Substitutions in an antibody Fv modelled against an ArnR1-like protein

The target is an ArnR1-like winged helix-turn-helix domain-containing protein from a marine sediment metagenome.

Target sequence: MRRNDLDICADILRITRDGAKKTHIVYKANLNFNMIKRYLKRLIGGELLTLADGHYTATNRGLSWLSRYEDLSYVSAMSPEAAAIVV

Starting Fv, numbered sequentially along each chain: VH: DVQLVESGGGLVQPGGSRKLSCAASGFTFSDYIFHWVRQAPEMGLEWVAYIHQSGGIKYYGDTVKGRFTISRDNPKNTLFLQMTSLRSEDTAMYYCARSQPLRRLSSPYGWYWGQGTSVTVSS VL: NIMLTQSPSSLAVSAGERVTMSCKSTQSLELFDDDNQALAWYQQKPGQSPKLLIYWASNRASGVPDRFTGSGSGTDFTLTINSVQPEDLAVYYCHQQADTSTFGGGTKLEIK

Structure prediction before any mutation:
């Protein structure tokens, strides 16, 4: 079953809750190195993720977004109009 | 103003131990990654250790692995380097350095350095 | 680990001359699918701690004179000082932050 962009962003934010290197994110999120660059850039640009010295960490804003994503995933099982918010 | 002040250096005999401290002020300490970097007399910079914001992830240079331990006390805004089994080649100026996290793509991205504390390992 | 090789190891020039020094990495320092290069240059004057000079390969840090220019991408980077001043006597280090941080061996600049 293929993930959409929101599913991938959520996976990255879960993996980076306590910090993770790019190679760990690629492995755990089942991505390739080309795909990962765009997602990481998007998440940092939206202030959901931060980077320091090769380590990526979800921000408090990122974890709040993840919490709402998980709530909406439950509602989406009951509704076809799922909201997609990636900043 | 941002400040990093290293302390705890001095003369120590080979095989001895020393604990360095880095007291930080002027910023939210727990938001940052920290490093120790050393510079032997007349030599280049050698990265020594890394500690994540949470204190849960640590990395060490090959020359100090197993002998040095980096730690942090976030409530007290203090970084530490515990050194053991010291050798003459550990003689250096030891700097703490703060890594500025990238929170926006346009942000400056570099380290802020303390002034260093000197460790001399000699008989 | 990403290794950085600086060249030359030292050089001496007269004040007013143009100086170019090199930093080469074993892996690309490009972080994203744009030109963001995780390469910094530090200046260390005698008896002082390192000071940030250039970040993102080409951006001058606050207070750095415009005679300092960083350039390059991927694995090949250059620091240029267009008109060297006596106060530029220092060792210059490149530094990568794409992975666990490492430093180049330094280039010592002397003024004749």
């Amino acid at each position: 079953m293929r993930r959409n962009d929101l599913d991938i962003c959520a996976d990255i934010l879960r993996i980076t809750r306590d910090g993770a290197k790019k190679t760990h994110i690629v492995y755990k999120a089942n991505l390739n190195f080309n795909m990962i660059k765009r997602y990481l850039k998007r998440l940092i640009g939206g202030e959901l993720l931060t980077l320091a010295d090769g380590h990526y960490t979800a921000t408090n804003r990122g974890l709040s977004w993840l919490s709402r994503y998980e709530d909406l995933s439950y509602v989406s099982a009951m509704s076809p109009e799922a909201a997609a918010i990636v900043v | 103003d941002v400040q990093l002040v290293e302390s705890g250096g001095g003369l120590v005999q080979p095989g001895g131990s020393r604990k360095l401290s880095c007291a930080a002020s002027g910023f939210t300490f727990s938001d940052y990654i920290f490093h120790w970097v050393r510079q032997a007399p007349e030599m280049g910079l050698e990265w020594v250790a890394y500690i994540h914001q949470s204190g849960g992830i640590k990395y060490y240079g090959d020359t100090v692995k197993g002998r040095f331990t980096i730690s942090r006390d976030n409530p007290k805004n203090t970084l530490f380097l515990q050194m053991t089994s010291l050798r003459s080649e550990d003689t250096a100026m030891y700097y703490c350095a703060r890594s500025q996290p990238l929170r926006r793509l346009s942000s400056p991205y570099g380290w802020y350095w303390g002034q260093g504390t000197s460790v001399t390992v000699s008989s | 680990n990403i290794m950085l090789t600086q060249s030359p190891s030292s050089l001496a020039v007269s004040a007013g001359e143009r100086v170019t020094m090199s930093c080469k990495s074993t892996q690309s320092l490009e972080l994203f699918d744009d030109d963001n290069q995780a390469l910094a240059w530090y200046q260390q004057k005698p008896g002082q701690s390192p000071k940030l000079l250039i970040y993102w390969a080409s951006n001058r840090a606050s207070g750095v004179p415009d005679r300092f220019t960083g350039s390059g991408s991927g694995t090949d980077f250059t620091l240029t000082i267009n008109s060297v001043q006596p106060e530029d006597l220092a060792v210059y280090y490149c530094h990568q932050q794409a992975d666990t941080s490492t430093f180049g061996g330094g280039t010592k600049l002397e003024i004749k």

All structures and binding effects described here are computed predictions, not experimental measurements.

Design 1, heavy-chain P101G/L102P, is predicted to bind far more weakly than the starting Fv, which serves as the reference. In CDR-H3, P101 only grazes the target, but L102 packs against target I44 and L51 and hydrogen-bonds through its backbone to T50 and L51. The variant cannot be placed reliably. Proline lacks an amide hydrogen and glycine loosens the loop, so the pair may disrupt this backbone pairing.

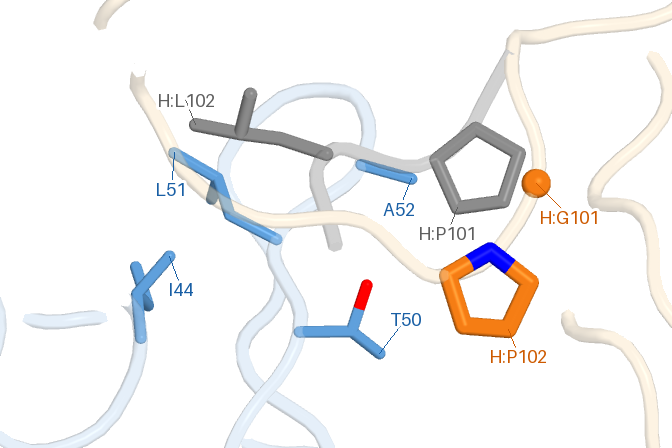
Heavy-chain P101G/L102P laid onto the reference pose, with old side chains in gray, new ones in orange and target I44, T50, L51 and A52 in blue. In every panel, a dashed line is a polar contact in that particular model; a bond that most other predictions lack is treated as absent in the text.

Design 2, light-chain L31P/D99Y, has lower predicted affinity. In the reference, L31 of CDR-L1 rests on target L51 and makes a backbone hydrogen bond to K22, while D99 of CDR-L3 forms a salt bridge with target K21. The new pose is uncertain, but tyrosine cannot supply that charge, and proline may distort CDR-L1.

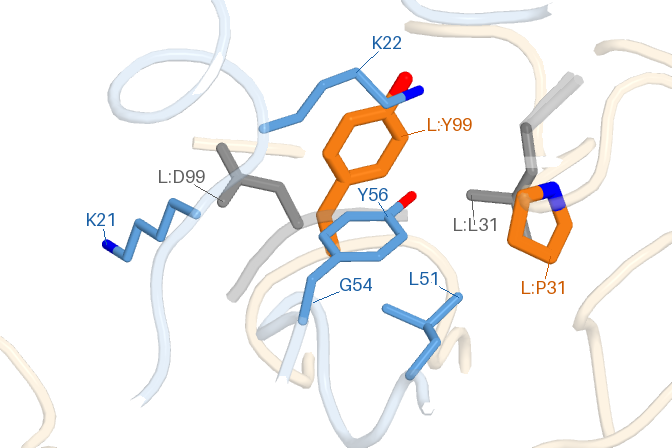
Light-chain L31P/D99Y near target K21, K22, L51 and Y56.

Design 3, heavy-chain I33V with light-chain D33A, leaves predicted affinity essentially unchanged, and the reference is kept. The smaller valine in CDR-H1 still packs on target A52. Alanine gives up the salt bridge to target K41, and light-chain Q97 loses its backbone hydrogen bond to target G54. The D33 bridge thus seems dispensable here, perhaps because light-chain D34 also pairs with K41.

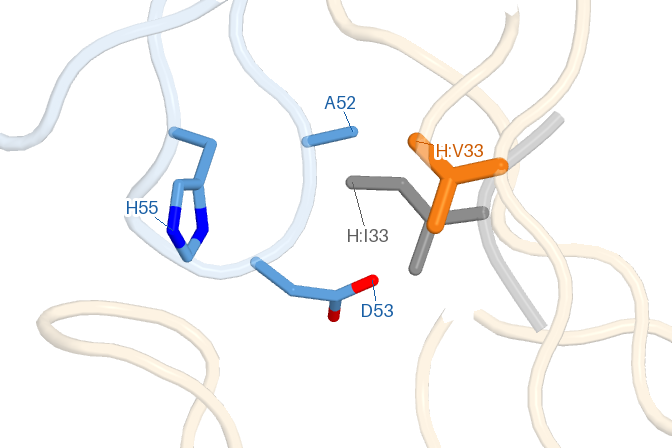
Heavy-chain I33V beside target A52, D53 and H55.

Design 4, heavy-chain Y59I with light-chain L31F/F32M, underperforms in silico. Y59 of CDR-H2 originally lies against target H55, and F32 covers the target helix at L40, K41 and I44. No dependable pose emerges. Flexible methionine may cover the helix less well than a flat ring, although the other substitutions could equally be responsible.

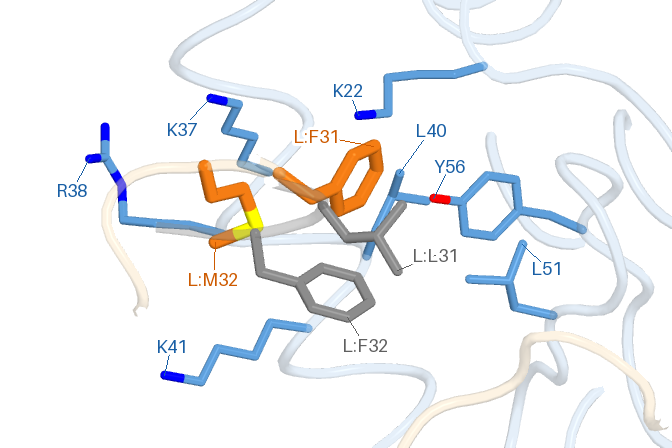
Light-chain L31F/F32M superposed on the reference pose near target K22, L40, K41 and L51.

For design 5, heavy-chain Y50E/Y59F/L102F, predicted affinity is much lower. Y50 of CDR-H2 both packs on and hydrogen-bonds to target H55, and glutamate removes the ring that does the packing. Y59F drops only a hydroxyl, whereas L102F brings more bulk to target I44 and L51. Without a trustworthy pose, lost packing and crowding remain only possible explanations.

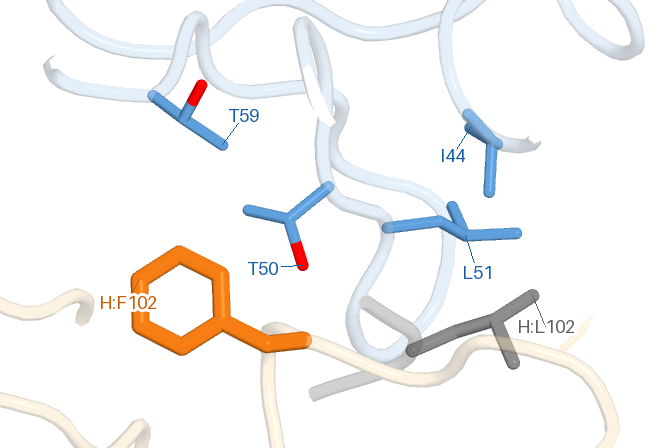
Heavy-chain L102F overlaid on the reference pose with target I44, T50 and L51.

Design 6, light-chain L31D/F32D/D99Y, is predicted to bind more weakly, and its placement is unresolved. Aspartates replace the hydrophobic residues that meet target L51, L40 and I44, and the salt bridge to target K21 is again forfeited. Despite the nearby target lysines, negative charge probably makes a poor replacement for nonpolar contact on this patch.

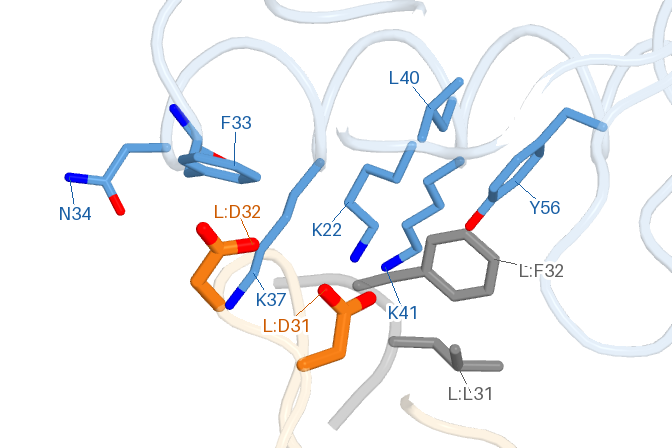
Light-chain L31D/F32D laid onto the reference pose near target K22, K37, L40 and K41.

Design 7, heavy-chain H52Y/S99Q/L102I, also underperforms in silico. In the reference, H52 of CDR-H2 packs on the target loop at D18 and G19 and hydrogen-bonds to T57, while S99 of CDR-H3 hydrogen-bonds to target D53. Both replacements are larger and may not fit these polar sites, and isoleucine changes the branching against target I44 and L51. The pose is too uncertain to separate these effects.

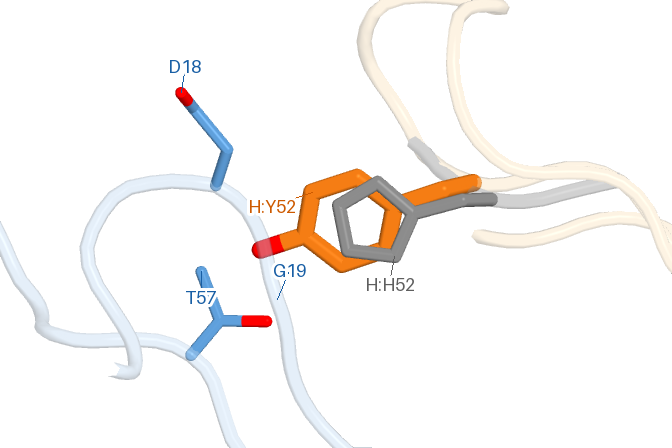
Heavy-chain H52Y superposed on the reference pose with target D18, G19 and T57.

Design 8, heavy-chain S99K with light-chain E30Q, gives lower predicted affinity and no well-defined complex. E30 of CDR-L1 only brushes target K37 in the reference. Lysine could in principle pair with target D53, but it is probably too long for a position from which serine already reaches that carboxylate.

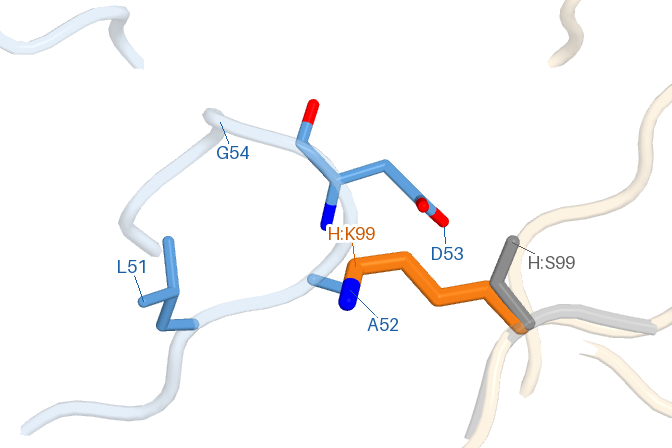
Heavy-chain S99K overlaid on the reference pose near target L51, A52, D53 and G54.

With design 9, heavy-chain Y59V and light-chain L31F, predicted affinity falls sharply. Valine offers less surface to target H55 than tyrosine, and phenylalanine may crowd the space leucine occupies beside target L51. The pose is unreliable, and the contacts do not explain why the loss exceeds that of the similar design 4.

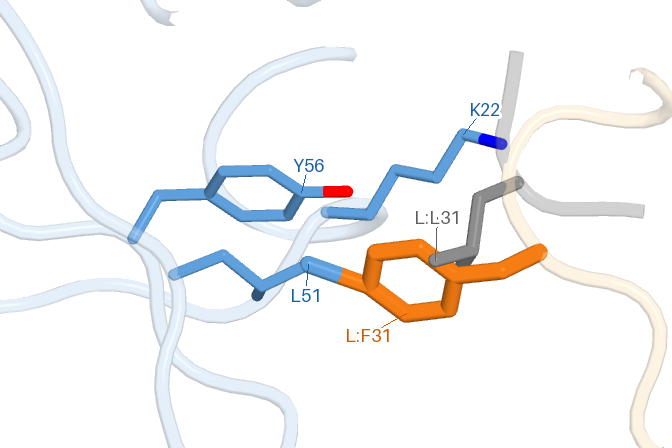
Light-chain L31F near target K22, L51 and Y56.

Design 10, heavy-chain Y50R/Y59D with light-chain D34V, is predicted to bind more weakly. Both tyrosines that meet target H55 become charged residues, and valine removes the CDR-L1 salt bridge from D34 to target K41. Loss of the aromatic surface around H55 is a plausible cause, though the new contacts cannot be established.

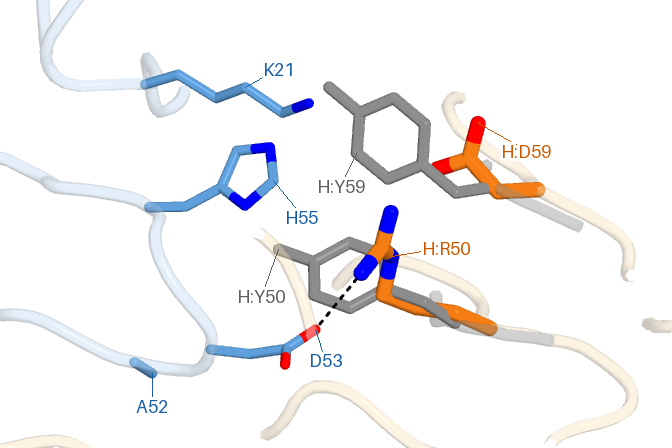
Heavy-chain Y50R/Y59D with target K21, A52, D53 and H55.

Design 11, heavy-chain L102S/L105P/Y109F, underperforms in silico and settles into no clear pose. In the reference, L105 packs on the target helix at K41, I44 and G45, sharing I44 with L102, and Y109 hydrogen-bonds to the backbone of target D53. Phenylalanine cannot make that bond, while serine and proline likely strip CDR-H3 of much of its hydrophobic contact.

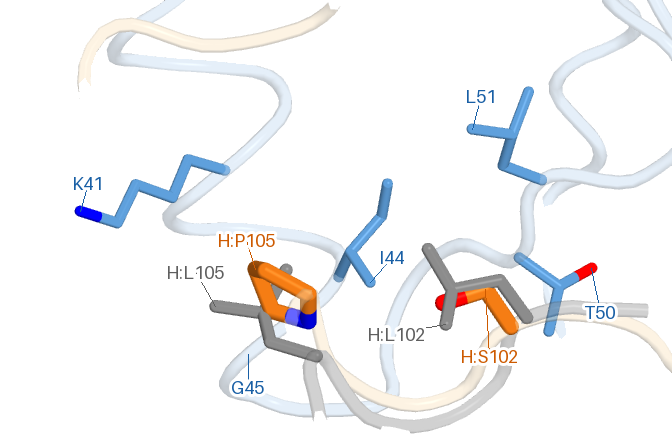
Heavy-chain L102S/L105P near target K41, I44, G45 and L51.

Predicted affinity is lower for design 12, heavy-chain S99L/R104D with light-chain F32Y. Leucine cannot hydrogen-bond to target D53, aspartate puts a like charge where R104 of CDR-H3 forms a salt bridge with target E47, and tyrosine brings a hydroxyl toward target L40 and I44. Any of these could be costly, and the variant's position is in doubt.

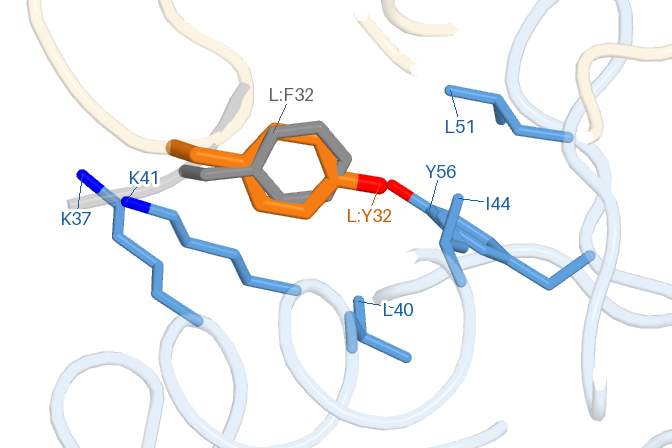
Light-chain F32Y beside target K37, L40, K41 and I44.

Design 13, heavy-chain Y50E/L105M/W111L, is predicted to bind more weakly, again without a reliable pose. W111 of CDR-H3 packs on and hydrogen-bonds to target D53, and leucine has no side-chain donor to offer. Methionine keeps position 105 nonpolar, so the loss of aromatic contacts with target D53 and H55 seems the likelier cause.

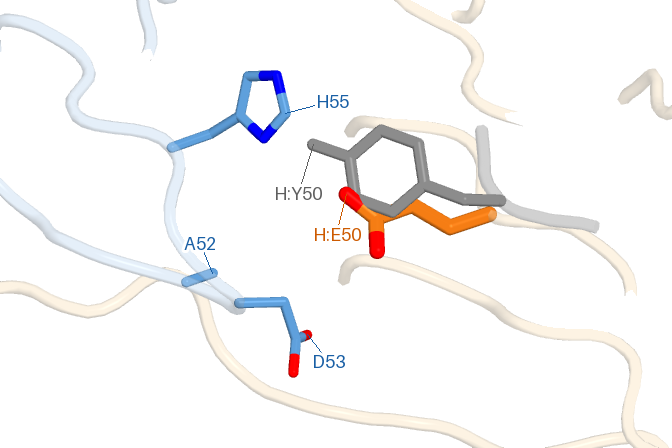
Heavy-chain Y50E laid onto the reference pose with target A52, D53 and H55.

Design 14, heavy-chain Y59E/Y109S with light-chain N36H, has higher predicted affinity and becomes the reference. E59 trades packing on target H55 for a hydrogen bond to it and a salt bridge with target K21. S109 loses the bond to the target D53 backbone, and light-chain position 36 makes no stable contact before or after. Elsewhere, heavy-chain I57 gains packing on target G19 and light-chain E30 pairs with target K37, while light-chain L31 loses its packing on L51 and D34 its bridge to K41.

The new charge pair at E59 is a plausible source of the gain, although it is not tested alone. The aspartate of design 10 may have been too short to do the same, or may have been outweighed by its accompanying substitutions.

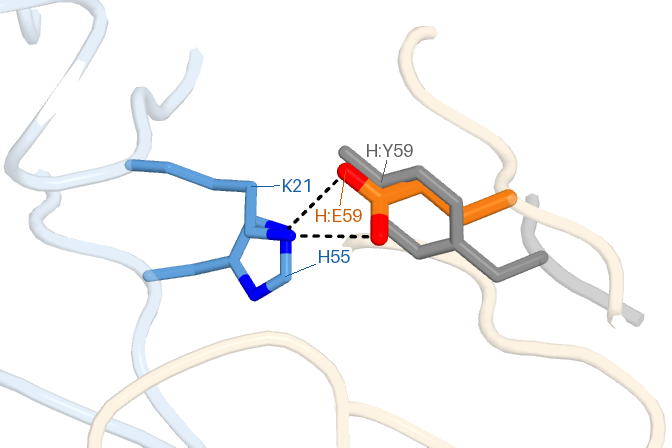
Heavy-chain Y59E with target K21 and H55.

Design 15, heavy-chain L105T with light-chain D33L, underperforms the new reference in silico by a wide margin and cannot be positioned with confidence. Threonine offers less nonpolar surface to the target helix, and leucine removes a salt bridge to target K41. Losing D33 was tolerated in design 3, which points toward L105T, but D33 may matter more now that light-chain D34 no longer pairs with K41.

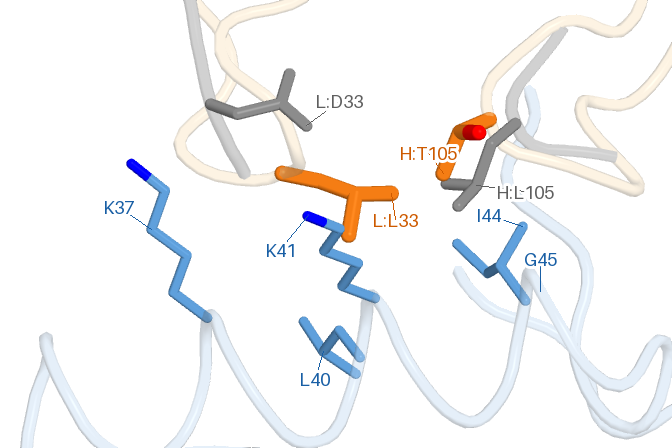
Heavy-chain L105T and light-chain D33L near target L40, K41, I44 and G45.

Design 16, heavy-chain L102Y/L105S with light-chain E30S, has lower predicted affinity. Y102 retains packing on target I44 and the backbone bond to L51, but no longer packs on L51. S105 leaves the helix and hydrogen-bonds to target E47, while S30 loses the bridge to target K37. Among other shifts, light-chain F32 loses contact with target Y56. The new polar bonds apparently do not repay the lost packing and charge pair.

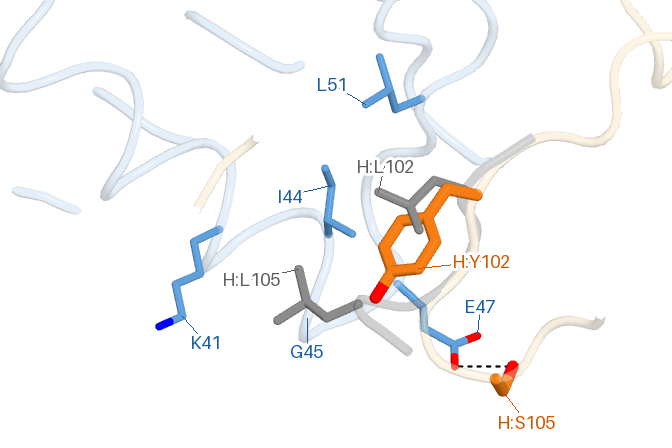
Heavy-chain L102Y/L105S with target K41, I44, G45, E47 and L51.

Design 17, light-chain L31I/Q97S, is predicted to bind more tightly and is carried forward as the reference. Like the leucine in design 14, I31 only grazes target K37, L51 and Y56. In CDR-L3, S97 exchanges glutamine's hydrogen bond to target D53 for packing on it and a backbone hydrogen bond with G54, while light-chain E30 loses its bridge to K37. The smaller residue may let CDR-L3 sit closer to this target turn, though a contribution from I31 cannot be excluded.

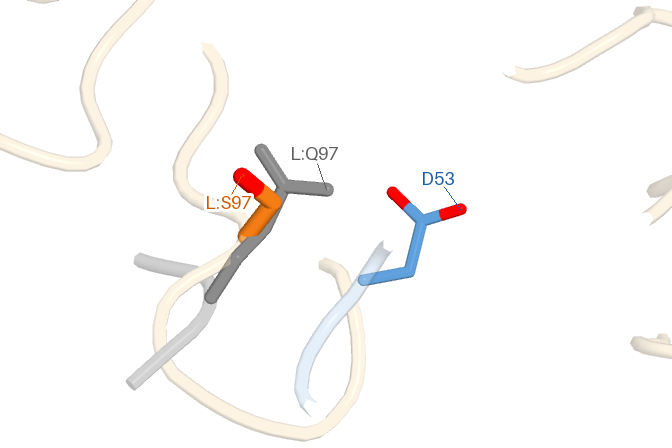
Light-chain Q97S beside target D53.

Design 18, heavy-chain I33S/H35L, outperforms the reference in silico and replaces it. Both CDR-H1 positions lose contacts: S33 no longer packs on target A52, and L35 gives up histidine's hydrogen bond and packing with target D53, as heavy-chain W111 also loses its packing there. In CDR-H2, however, H52 gains packing on target T57, and S54 packs on target D18 and hydrogen-bonds to its backbone. The gain may therefore be indirect, with a reshaped CDR-H1 letting CDR-H2 settle against the target.

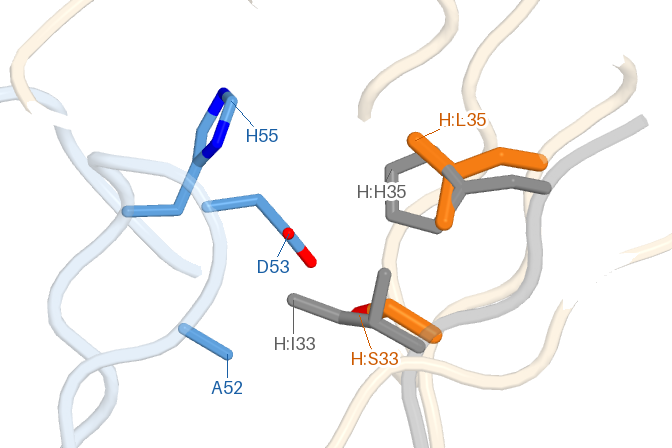
Heavy-chain I33S/H35L near target A52, D53 and H55.

Design 18 is the best overall, with a confidently modelled interface and much higher predicted affinity than the starting Fv. It carries heavy-chain I33S/H35L/Y59E/Y109S and light-chain L31I/N36H/Q97S.

Final sequence: VH: DVQLVESGGGLVQPGGSRKLSCAASGFTFSDYSFLWVRQAPEMGLEWVAYIHQSGGIKEYGDTVKGRFTISRDNPKNTLFLQMTSLRSEDTAMYYCARSQPLRRLSSPSGWYWGQGTSVTVSS VL: NIMLTQSPSSLAVSAGERVTMSCKSTQSLEIFDDDHQALAWYQQKPGQSPKLLIYWASNRASGVPDRFTGSGSGTDFTLTINSVQPEDLAVYYCHQSADTSTFGGGTKLEIK

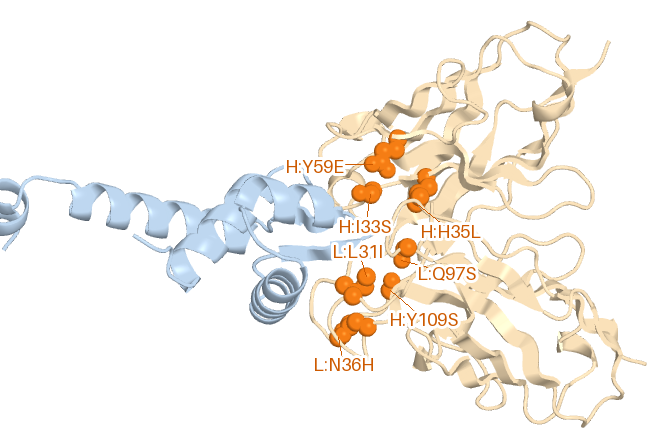
The final complex, with the target in pale blue, the binder in pale orange and side chains that differ from the start as orange spheres.

The predictions favor hydrophobic cover for target L40, I44 and L51, supplied by heavy-chain L102 and L105 and light-chain F32, with the L102 backbone bonded to the target strand at L51. At the target D53–G54 turn, they favor a small hydrogen-bonding residue at heavy-chain 99, the donor of heavy-chain W111 and a small residue at light-chain 97. Heavy-chain Y50 provides a ring and a hydrogen bond for target H55, while heavy-chain H52, S54 and I57 fit against the D18–G19 loop. Complementary charges surround these contacts: heavy-chain E59 and light-chain D99 for target K21, light-chain E30 for K37, light-chain D33 for K41, and heavy-chain R104 for E47.

The predictions disfavor designs that replace the central leucines or phenylalanine, enlarge heavy-chain S99, put a charge in place of heavy-chain Y50, or put proline, aspartate or phenylalanine at light-chain 31. The original contacts of heavy-chain I33, H35 and Y109, by contrast, appear expendable. Because every design combines substitutions, these preferences for individual positions remain inferences.